# Side chains at the interface of a minibinder and a DUF427 protein

Our target was a bacterial DUF427 domain-containing protein.

Target sequence: MVMTFVNEGVSVEAELLEDRAPRTCRTVWNLLPLEGEVVHAVYSGSEVVYKFPKMVSIPPENVTSRTLPGDVAYFSIQGGESYFYPKSLAEICWFYDRDARPSSPEGPVQVSVFARIVGDATEFYKVCRRIRREGYKTIRFSRA

Starting minibinder sequence: GLGERYYKLKLEMMALVRKGKKEGKTKTQIFALFVPLIADRGMDEYFQPALKRSLHDFIYAQHD

In silico complex, binder last:
């Protein structure tokens, strides 16, 4: 899977973890290409979030609340499960430095890690860091 | 810690959005109240301006 900041022309490859998260990988792969706005996390550290425009429901797979730099994950919550999430949502989120931990205002959350960024991600992570200053960016997820 | 301060701030942001919508304020008017709230809670150092916009838009979309 390729992840591209469309306006910056910066890409990385993310290797799908098909043996660890087969349903998540298959569901996401079948939805590609995906393109839309991403935001930077406020308190979860070095995390970038793409919200699905329509709810995408996938059972938890390869879950952790302690991600590593390079992890690409799926998160969802049903509306009303938390006071902070009155509406259902689902996300692809990725973690790009050691300070990141998937979190809600109520504490750490579990995410389904389904891919891992591989190769030289230096320029890609520089763009991730700039989202805090520059605001919304556009990501594209594609098969190649 | 920062997590607890952010938790409390987010509760106030949710209330501000709900009240603003109920009063018929525009999205822009609500955002104008959002910015000084962050500063008044001593949280301004954790937010670049673009991040304030992103958080506002998320809460605005989630809460009525």
């Amino acid at each position: 899977m390729v992840m591209t900041f469309v306006n910056e022309g910066v890409s990385v490859e993310a290797e799908l973890l098909e043996d660890r998260a087969p349903r998540t990988c298959r569901t996401v792969w079948n939805l590609l290409p995906l393109e839309g706005e991403v935001v930077h996390a406020v308190y979860s550290g070095s995390e970038v979030v793409y919200k699905f425009p329509k709810m995408v429901s996938i059972p938890p797979e390869n879950v952790t609340s302690r991600t590593l730099p390079g992890d690409v994950a799926y998160f969802s919550i049903q509306g009303g499960e938390s006071y902070f999430y009155p509406k259902s949502l689902a996300e692809i989120c990725w973690f790009y430095d050691r300070d990141a931990r998937p979190s809600s205002p109520e504490g750490p959350v579990q995410v389904s890690v389904f891919a891992r960024i591989v190769g030289d991600a230096t320029e890609f992570y520089k763009v991730c860091r700039r989202i805090r200053r520059e605001g919304y960016k556009t990501i594209r997820f594609s098969r190649a | 810690g920062l997590g607890e301060r952010y938790y409390k701030l987010k509760l106030e942001m949710m209330a501000l959005v709900r009240k603003g919508k109920k009063e018929g304020k525009t999205k822009t008017q609500i955002f104008a109240l959002f910015v000084p709230l962050i500063a008044d809670r001593g949280m301004d150092e954790y937010f670049q301006p673009a991040l304030k916009r992103s958080l506002h838009d998320f809460i605005y979309a989630q809460h009525d």

Nothing here was measured: every structure and every effect on binding was a computational prediction.

## Helices 1 and 3 along the target's surface

The first design paired two binder mutations, Tyr6Ile and Leu51Ile. Tyr6, in helix 1, had rested on the target's Val42 and Tyr43, and Leu51, in helix 3, on its His40 and Arg132. The pair left the predicted hold looser than that of the reference, meaning the best design so far, here the starting one. The variant could not be placed reliably. Isoleucine, branched near the backbone, may have fitted poorly, but neither mutation could be blamed alone.

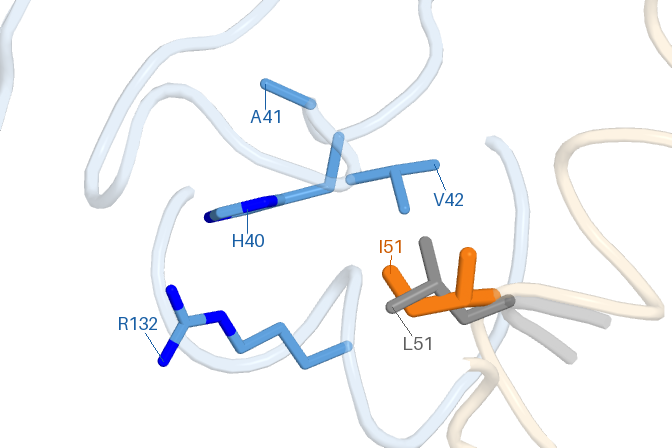
Leu51Ile, with the old side chain gray, the new one orange, and target residues His40, Ala41, Val42 and Arg132 blue. Only one of the repeated predictions is pictured each time, with dashes for its possible hydrogen bonds; the description keeps to bonds found in a majority of the models.

Next came Gly3Met, at a helix 1 position with no lasting target contact. Here the mutation lowered predicted binding. No dependable arrangement of the complex emerged, so contacts offered no explanation.

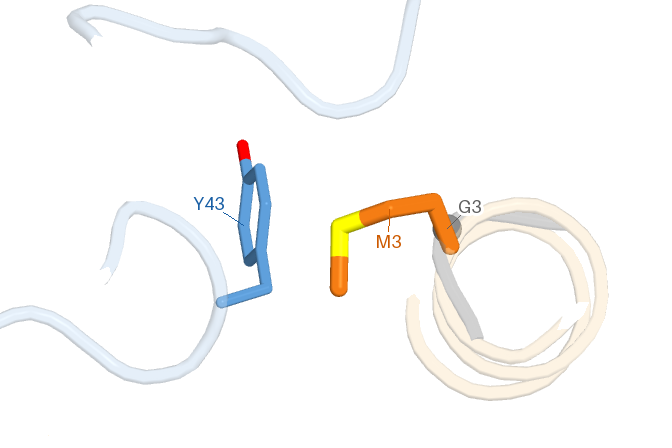
Gly3Met, overlaid on the reference pose, near the target's Tyr43.

In helix 3, Ala61Trp replaced an alanine whose backbone hydrogen-bonded to the target's Lys87. This variant was expected to be less able to bind. Its placement was uncertain; perhaps the large indole ring was hard to accommodate.

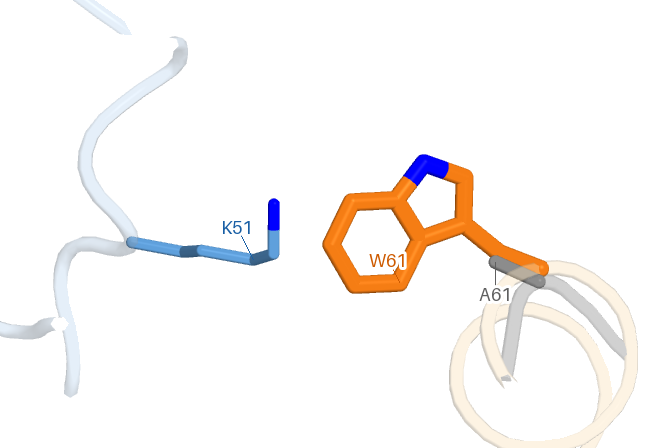
Ala61Trp, overlaid on the reference pose, near the target's Lys51.

Back in helix 1, Arg18Met removed an arginine that only grazed the target's Tyr83. Against the target, it was predicted to perform worse than the reference. It gave no trustworthy contacts, though arginine's long, polar side chain may have mattered more than that light touch suggested.

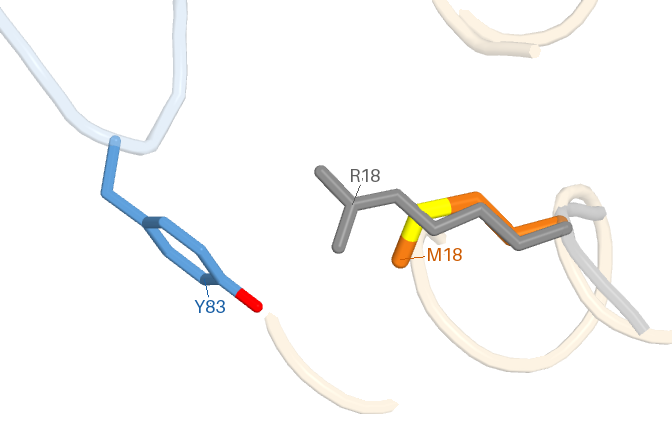
Arg18Met, overlaid on the reference pose, beside the target's Tyr83.

Gln62Trp changed a helix 3 glutamine that lay against the target's Pro86 and Lys87 and hydrogen-bonded to the latter's backbone. The mutation was computed to be unfavorable for binding. No clear binding mode appeared, plausibly because tryptophan could not reproduce the amide's hydrogen bond.

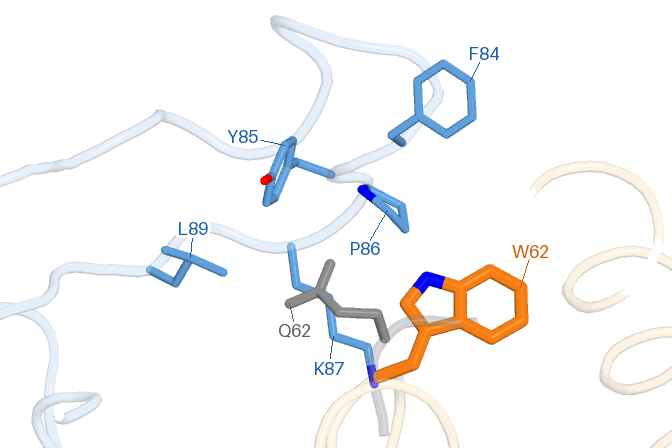
Gln62Trp, overlaid on the reference pose, with the target's Tyr85, Pro86 and Lys87.

Asp57Phe, in the same helix, replaced an aspartate hydrogen-bonded to the target's Tyr136. Its modelled binding fell short of the reference, which was still the starting design. The geometry was unresolved, but a phenyl ring could not have kept that bond, a likely cost.

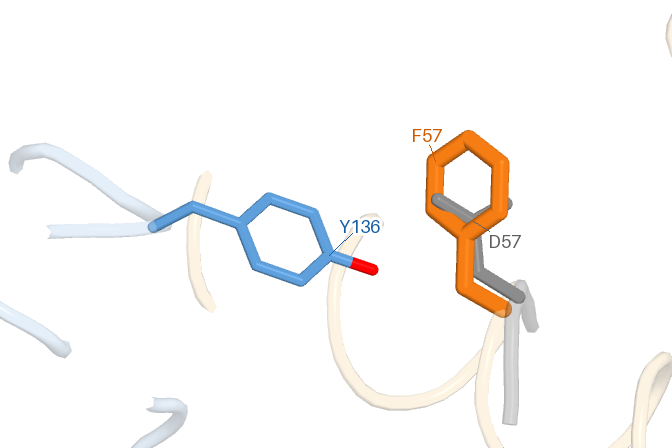
Asp57Phe, overlaid on the reference pose, beside the target's Tyr136.

## Helix 1 and the target's Tyr43, Phe84 and Pro105

Lys10Ala shortened a lysine that leaned on the target's Phe84 and Pro105. It left the predicted hold tighter, and this design became the reference. Alanine kept both contacts. A methyl group was apparently enough for these nonpolar rings, and it spared them a flexible, charged neighbor.

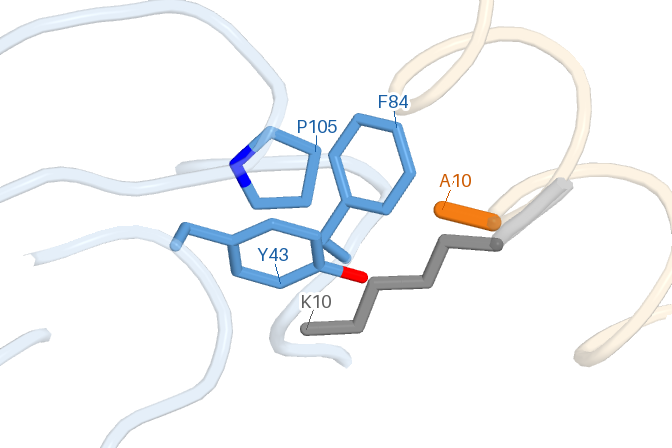
Lys10Ala among the target's Tyr43, Phe84 and Pro105.

On that background came Gly3Met again, with the glycine still lacking a steady partner. Here it raised predicted binding and was carried forward. Methionine settled against the target's Pro105, a reasonable hydrophobic match. So the same mutation gave opposite answers, with only Lys10Ala separating the two cases. Perhaps trimming the lysine let helix 1 sit where methionine could be useful.

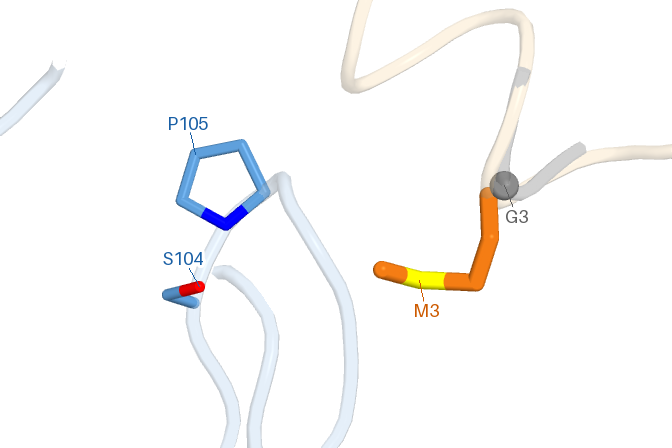
Gly3Met beside the target's Ser104 and Pro105.

Met13Gln altered another helix 1 residue without a regular target contact. The variant was expected to be far better able to bind, and it became the reference. Yet glutamine merely brushed the target's Tyr43. The larger change surrounded the target's Phe84, which lost the binder's Tyr7, Ala10 and Leu11, met its Phe58 and Ile59, and formed a hydrogen bond through its own backbone with binder His63. The benefit may have been indirect, since glutamine's contact alone did not explain it.

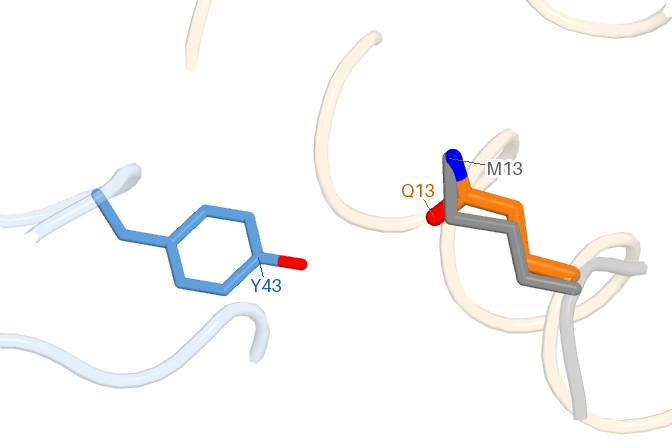
Met13Gln near the target's Tyr43.

## The target-facing sides of both helices

Ala61Asp returned to the alanine whose backbone bonded to the target's Lys87. Against the target, it was predicted to perform about on par with the reference, and it was not kept. The hydrogen bond survived, presumably because it needed no particular side chain. Aspartate may have been easier to house than tryptophan, though their backgrounds differed.

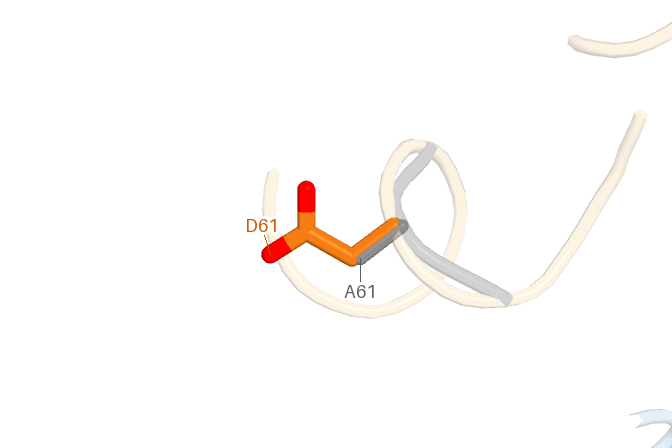
Ala61Asp, with no target residue close enough to be drawn.

Tyr6Lys exchanged the ring lying on the target's Val42 and Tyr43 for a charged chain. It was computed to be strongly unfavorable for binding. The binder had no reliable placement, as in the earlier design containing Tyr6Ile. Both results suggested that this patch preferred a broad aromatic surface.

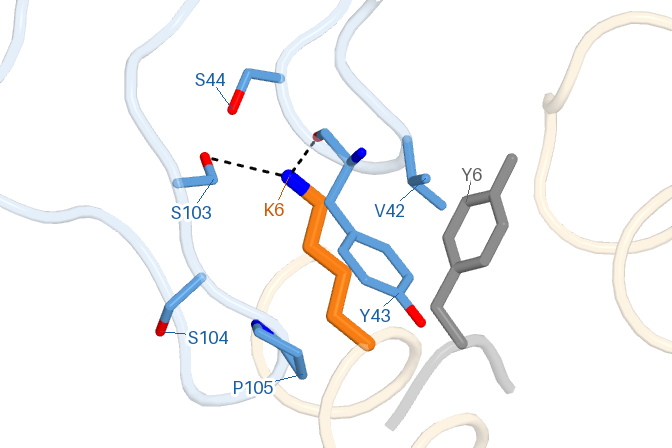
Tyr6Lys with the target's Val42, Tyr43 and Pro105.

Ser54Arg enlarged a helix 3 serine nestled against the target's Val39 and Tyr136. In modelled binding, it underperformed the reference by a wide margin. Its contacts could not be assigned, but a long, charged arginine probably crowded a space suited to something small.

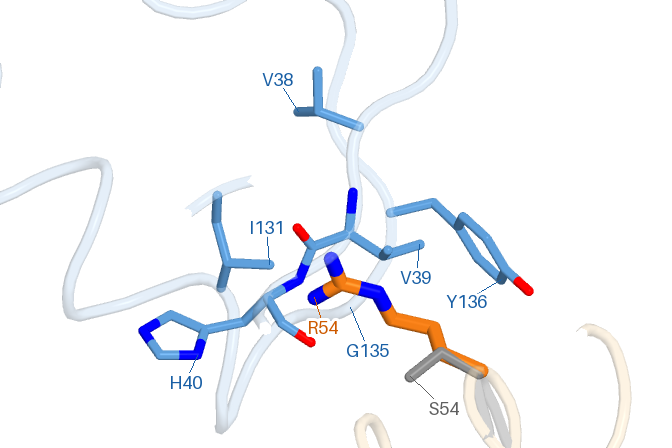
Ser54Arg, overlaid on the reference pose, with the target's Val39, His40 and Tyr136.

Gln62Val revisited the glutamine that touched the target's Pro86 and Lys87 and bonded to the Lys87 backbone. It left the predicted hold far looser. Again, no convincing complex formed. With both a larger and a smaller hydrophobic residue faring poorly, glutamine's reach and hydrogen bonding looked like the important features.

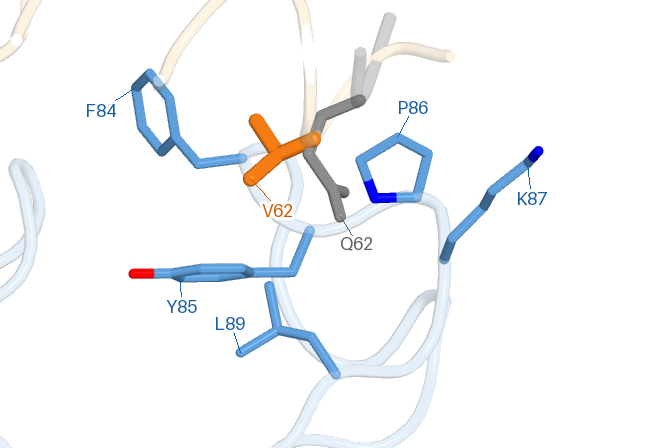
Gln62Val with the target's Tyr85, Pro86 and Lys87.

Arg18His replaced the arginine that by then skimmed the target's Tyr83 and Pro86. Here the mutation lowered predicted binding, and the reference stood. Histidine found no steady partner, although binder Ala10 regained the target's Phe84. Like methionine, histidine may have lacked the necessary combination of length and a polar tip.

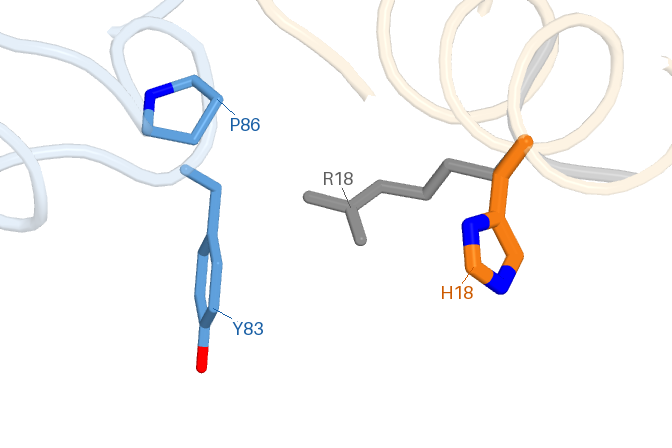
Arg18His near the target's Tyr83 and Pro86.

## Around the target's Arg132 and Phe84

The next design combined two loop mutations, Gln48Thr and His63Val. Gln48 had rested on the target's Arg132, while His63 touched its Phe84 and Pro86 and hydrogen-bonded to the Phe84 backbone. The variant was expected to be better able to bind, and both mutations entered the reference.

Threonine stayed against Arg132 and added a hydrogen bond to its backbone, whereas valine only just reached Pro86. The target's Phe84 returned to binder residues Tyr7, Ala10 and Leu11 and left Phe58. Binder Leu51 also parted from the target's Arg132, and binder Leu55 from its Tyr43. The new bond or the repacking could have helped, but neither mutation was tested alone.

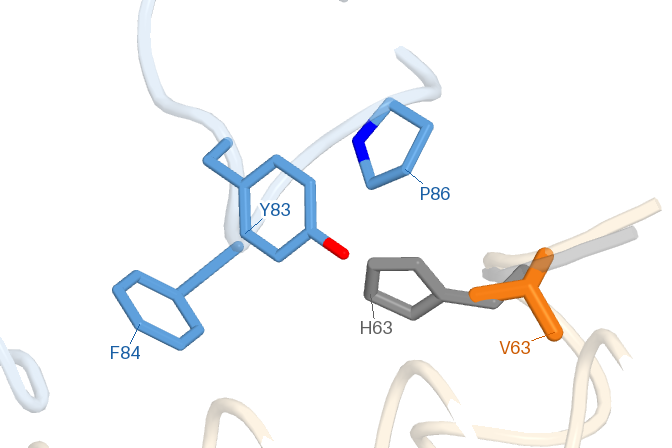
His63Val beside the target's Tyr83, Phe84 and Pro86.

Ala50Gln lengthened a helix 3 residue sitting against the target's Arg133. The variant was predicted to perform roughly as well as the reference, so alanine stayed. Glutamine spread across the target's Arg133, Glu134 and Gly135. Any benefit from that wider contact may have been offset by the cost of ordering a flexible chain.

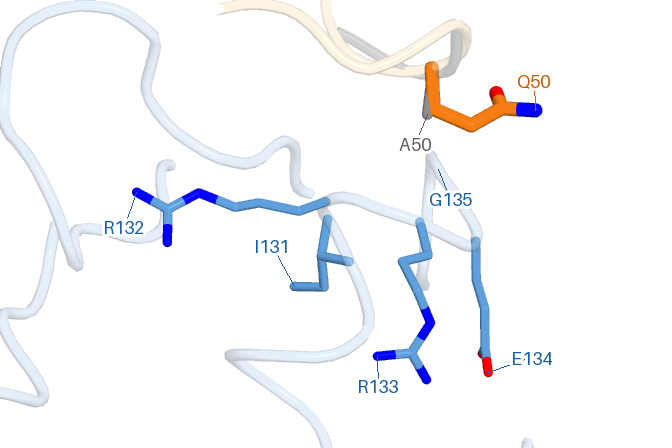
Ala50Gln with the target's Arg133, Glu134 and Gly135.

Leu11Glu put a charge in helix 1, where leucine had met the target's Tyr83 and Phe84. It was computed to be about neutral for binding and was not retained. Glutamate lost Tyr83 but kept Phe84, perhaps using its methylene groups for contact while its carboxylate stayed in water.

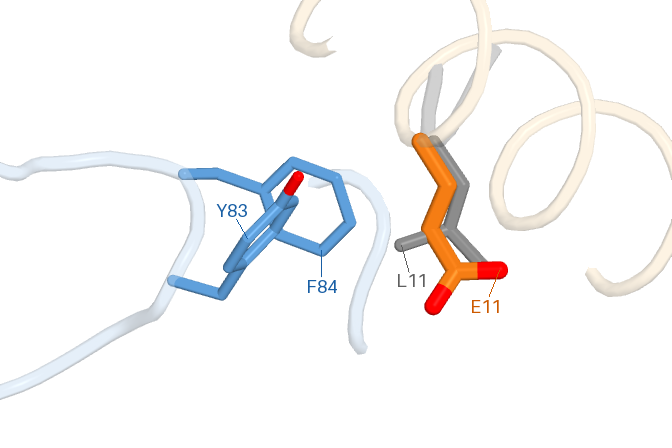
Leu11Glu beside the target's Tyr83 and Phe84.

## The interface as a whole

The best design in the series carried Gly3Met, Lys10Ala, Met13Gln, Gln48Thr and His63Val. Its predicted binding ranked far above the start, and its interface was modelled with confidence.

Final sequence: GLMERYYKLALEQMALVRKGKKEGKTKTQIFALFVPLIADRGMDEYFTPALKRSLHDFIYAQVD

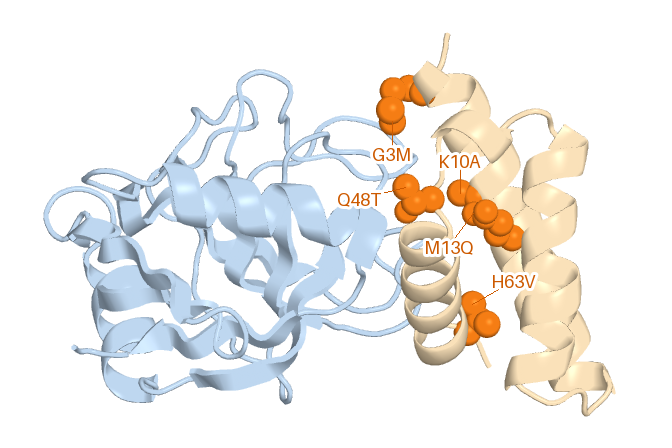
The final complex, with the target pale blue, the binder pale orange, and side chains that differ from the start as orange spheres.

So what did this target want from a binder? Along helix 1, the predictions favored an aromatic Tyr6 against the target's Tyr43, a small Ala10 against its Phe84 and Pro105 and, once that alanine was present, a hydrophobic Met3 on Pro105. They strongly preferred glutamine to methionine at binder position 13, and they favored the long, polar Arg18, which in the final model hydrogen-bonded to the target's Tyr83.

In helix 3 and its flanking loops, they favored a small Ser54 and well-placed hydrogen bonds: Asp57 to the target's Tyr136, Gln62 to its Lys87 backbone, and Thr48, tested only alongside Val63, to its Arg132 backbone. The binder's Tyr7, Met14, Phe47, Leu51, Leu55 and Phe58 supplied nonpolar packing, and its Asp64 formed a salt bridge with the target's Lys87, although none was varied alone. Binder positions 11, 50 and 61 each tolerated a polar replacement without gain.

Above all, the predictions argued against lysine at binder position 6, a bulky arginine at 54 and hydrophobic replacements for Gln62. They also disfavored large aromatic rings at 57 and 61, at least in the starting background.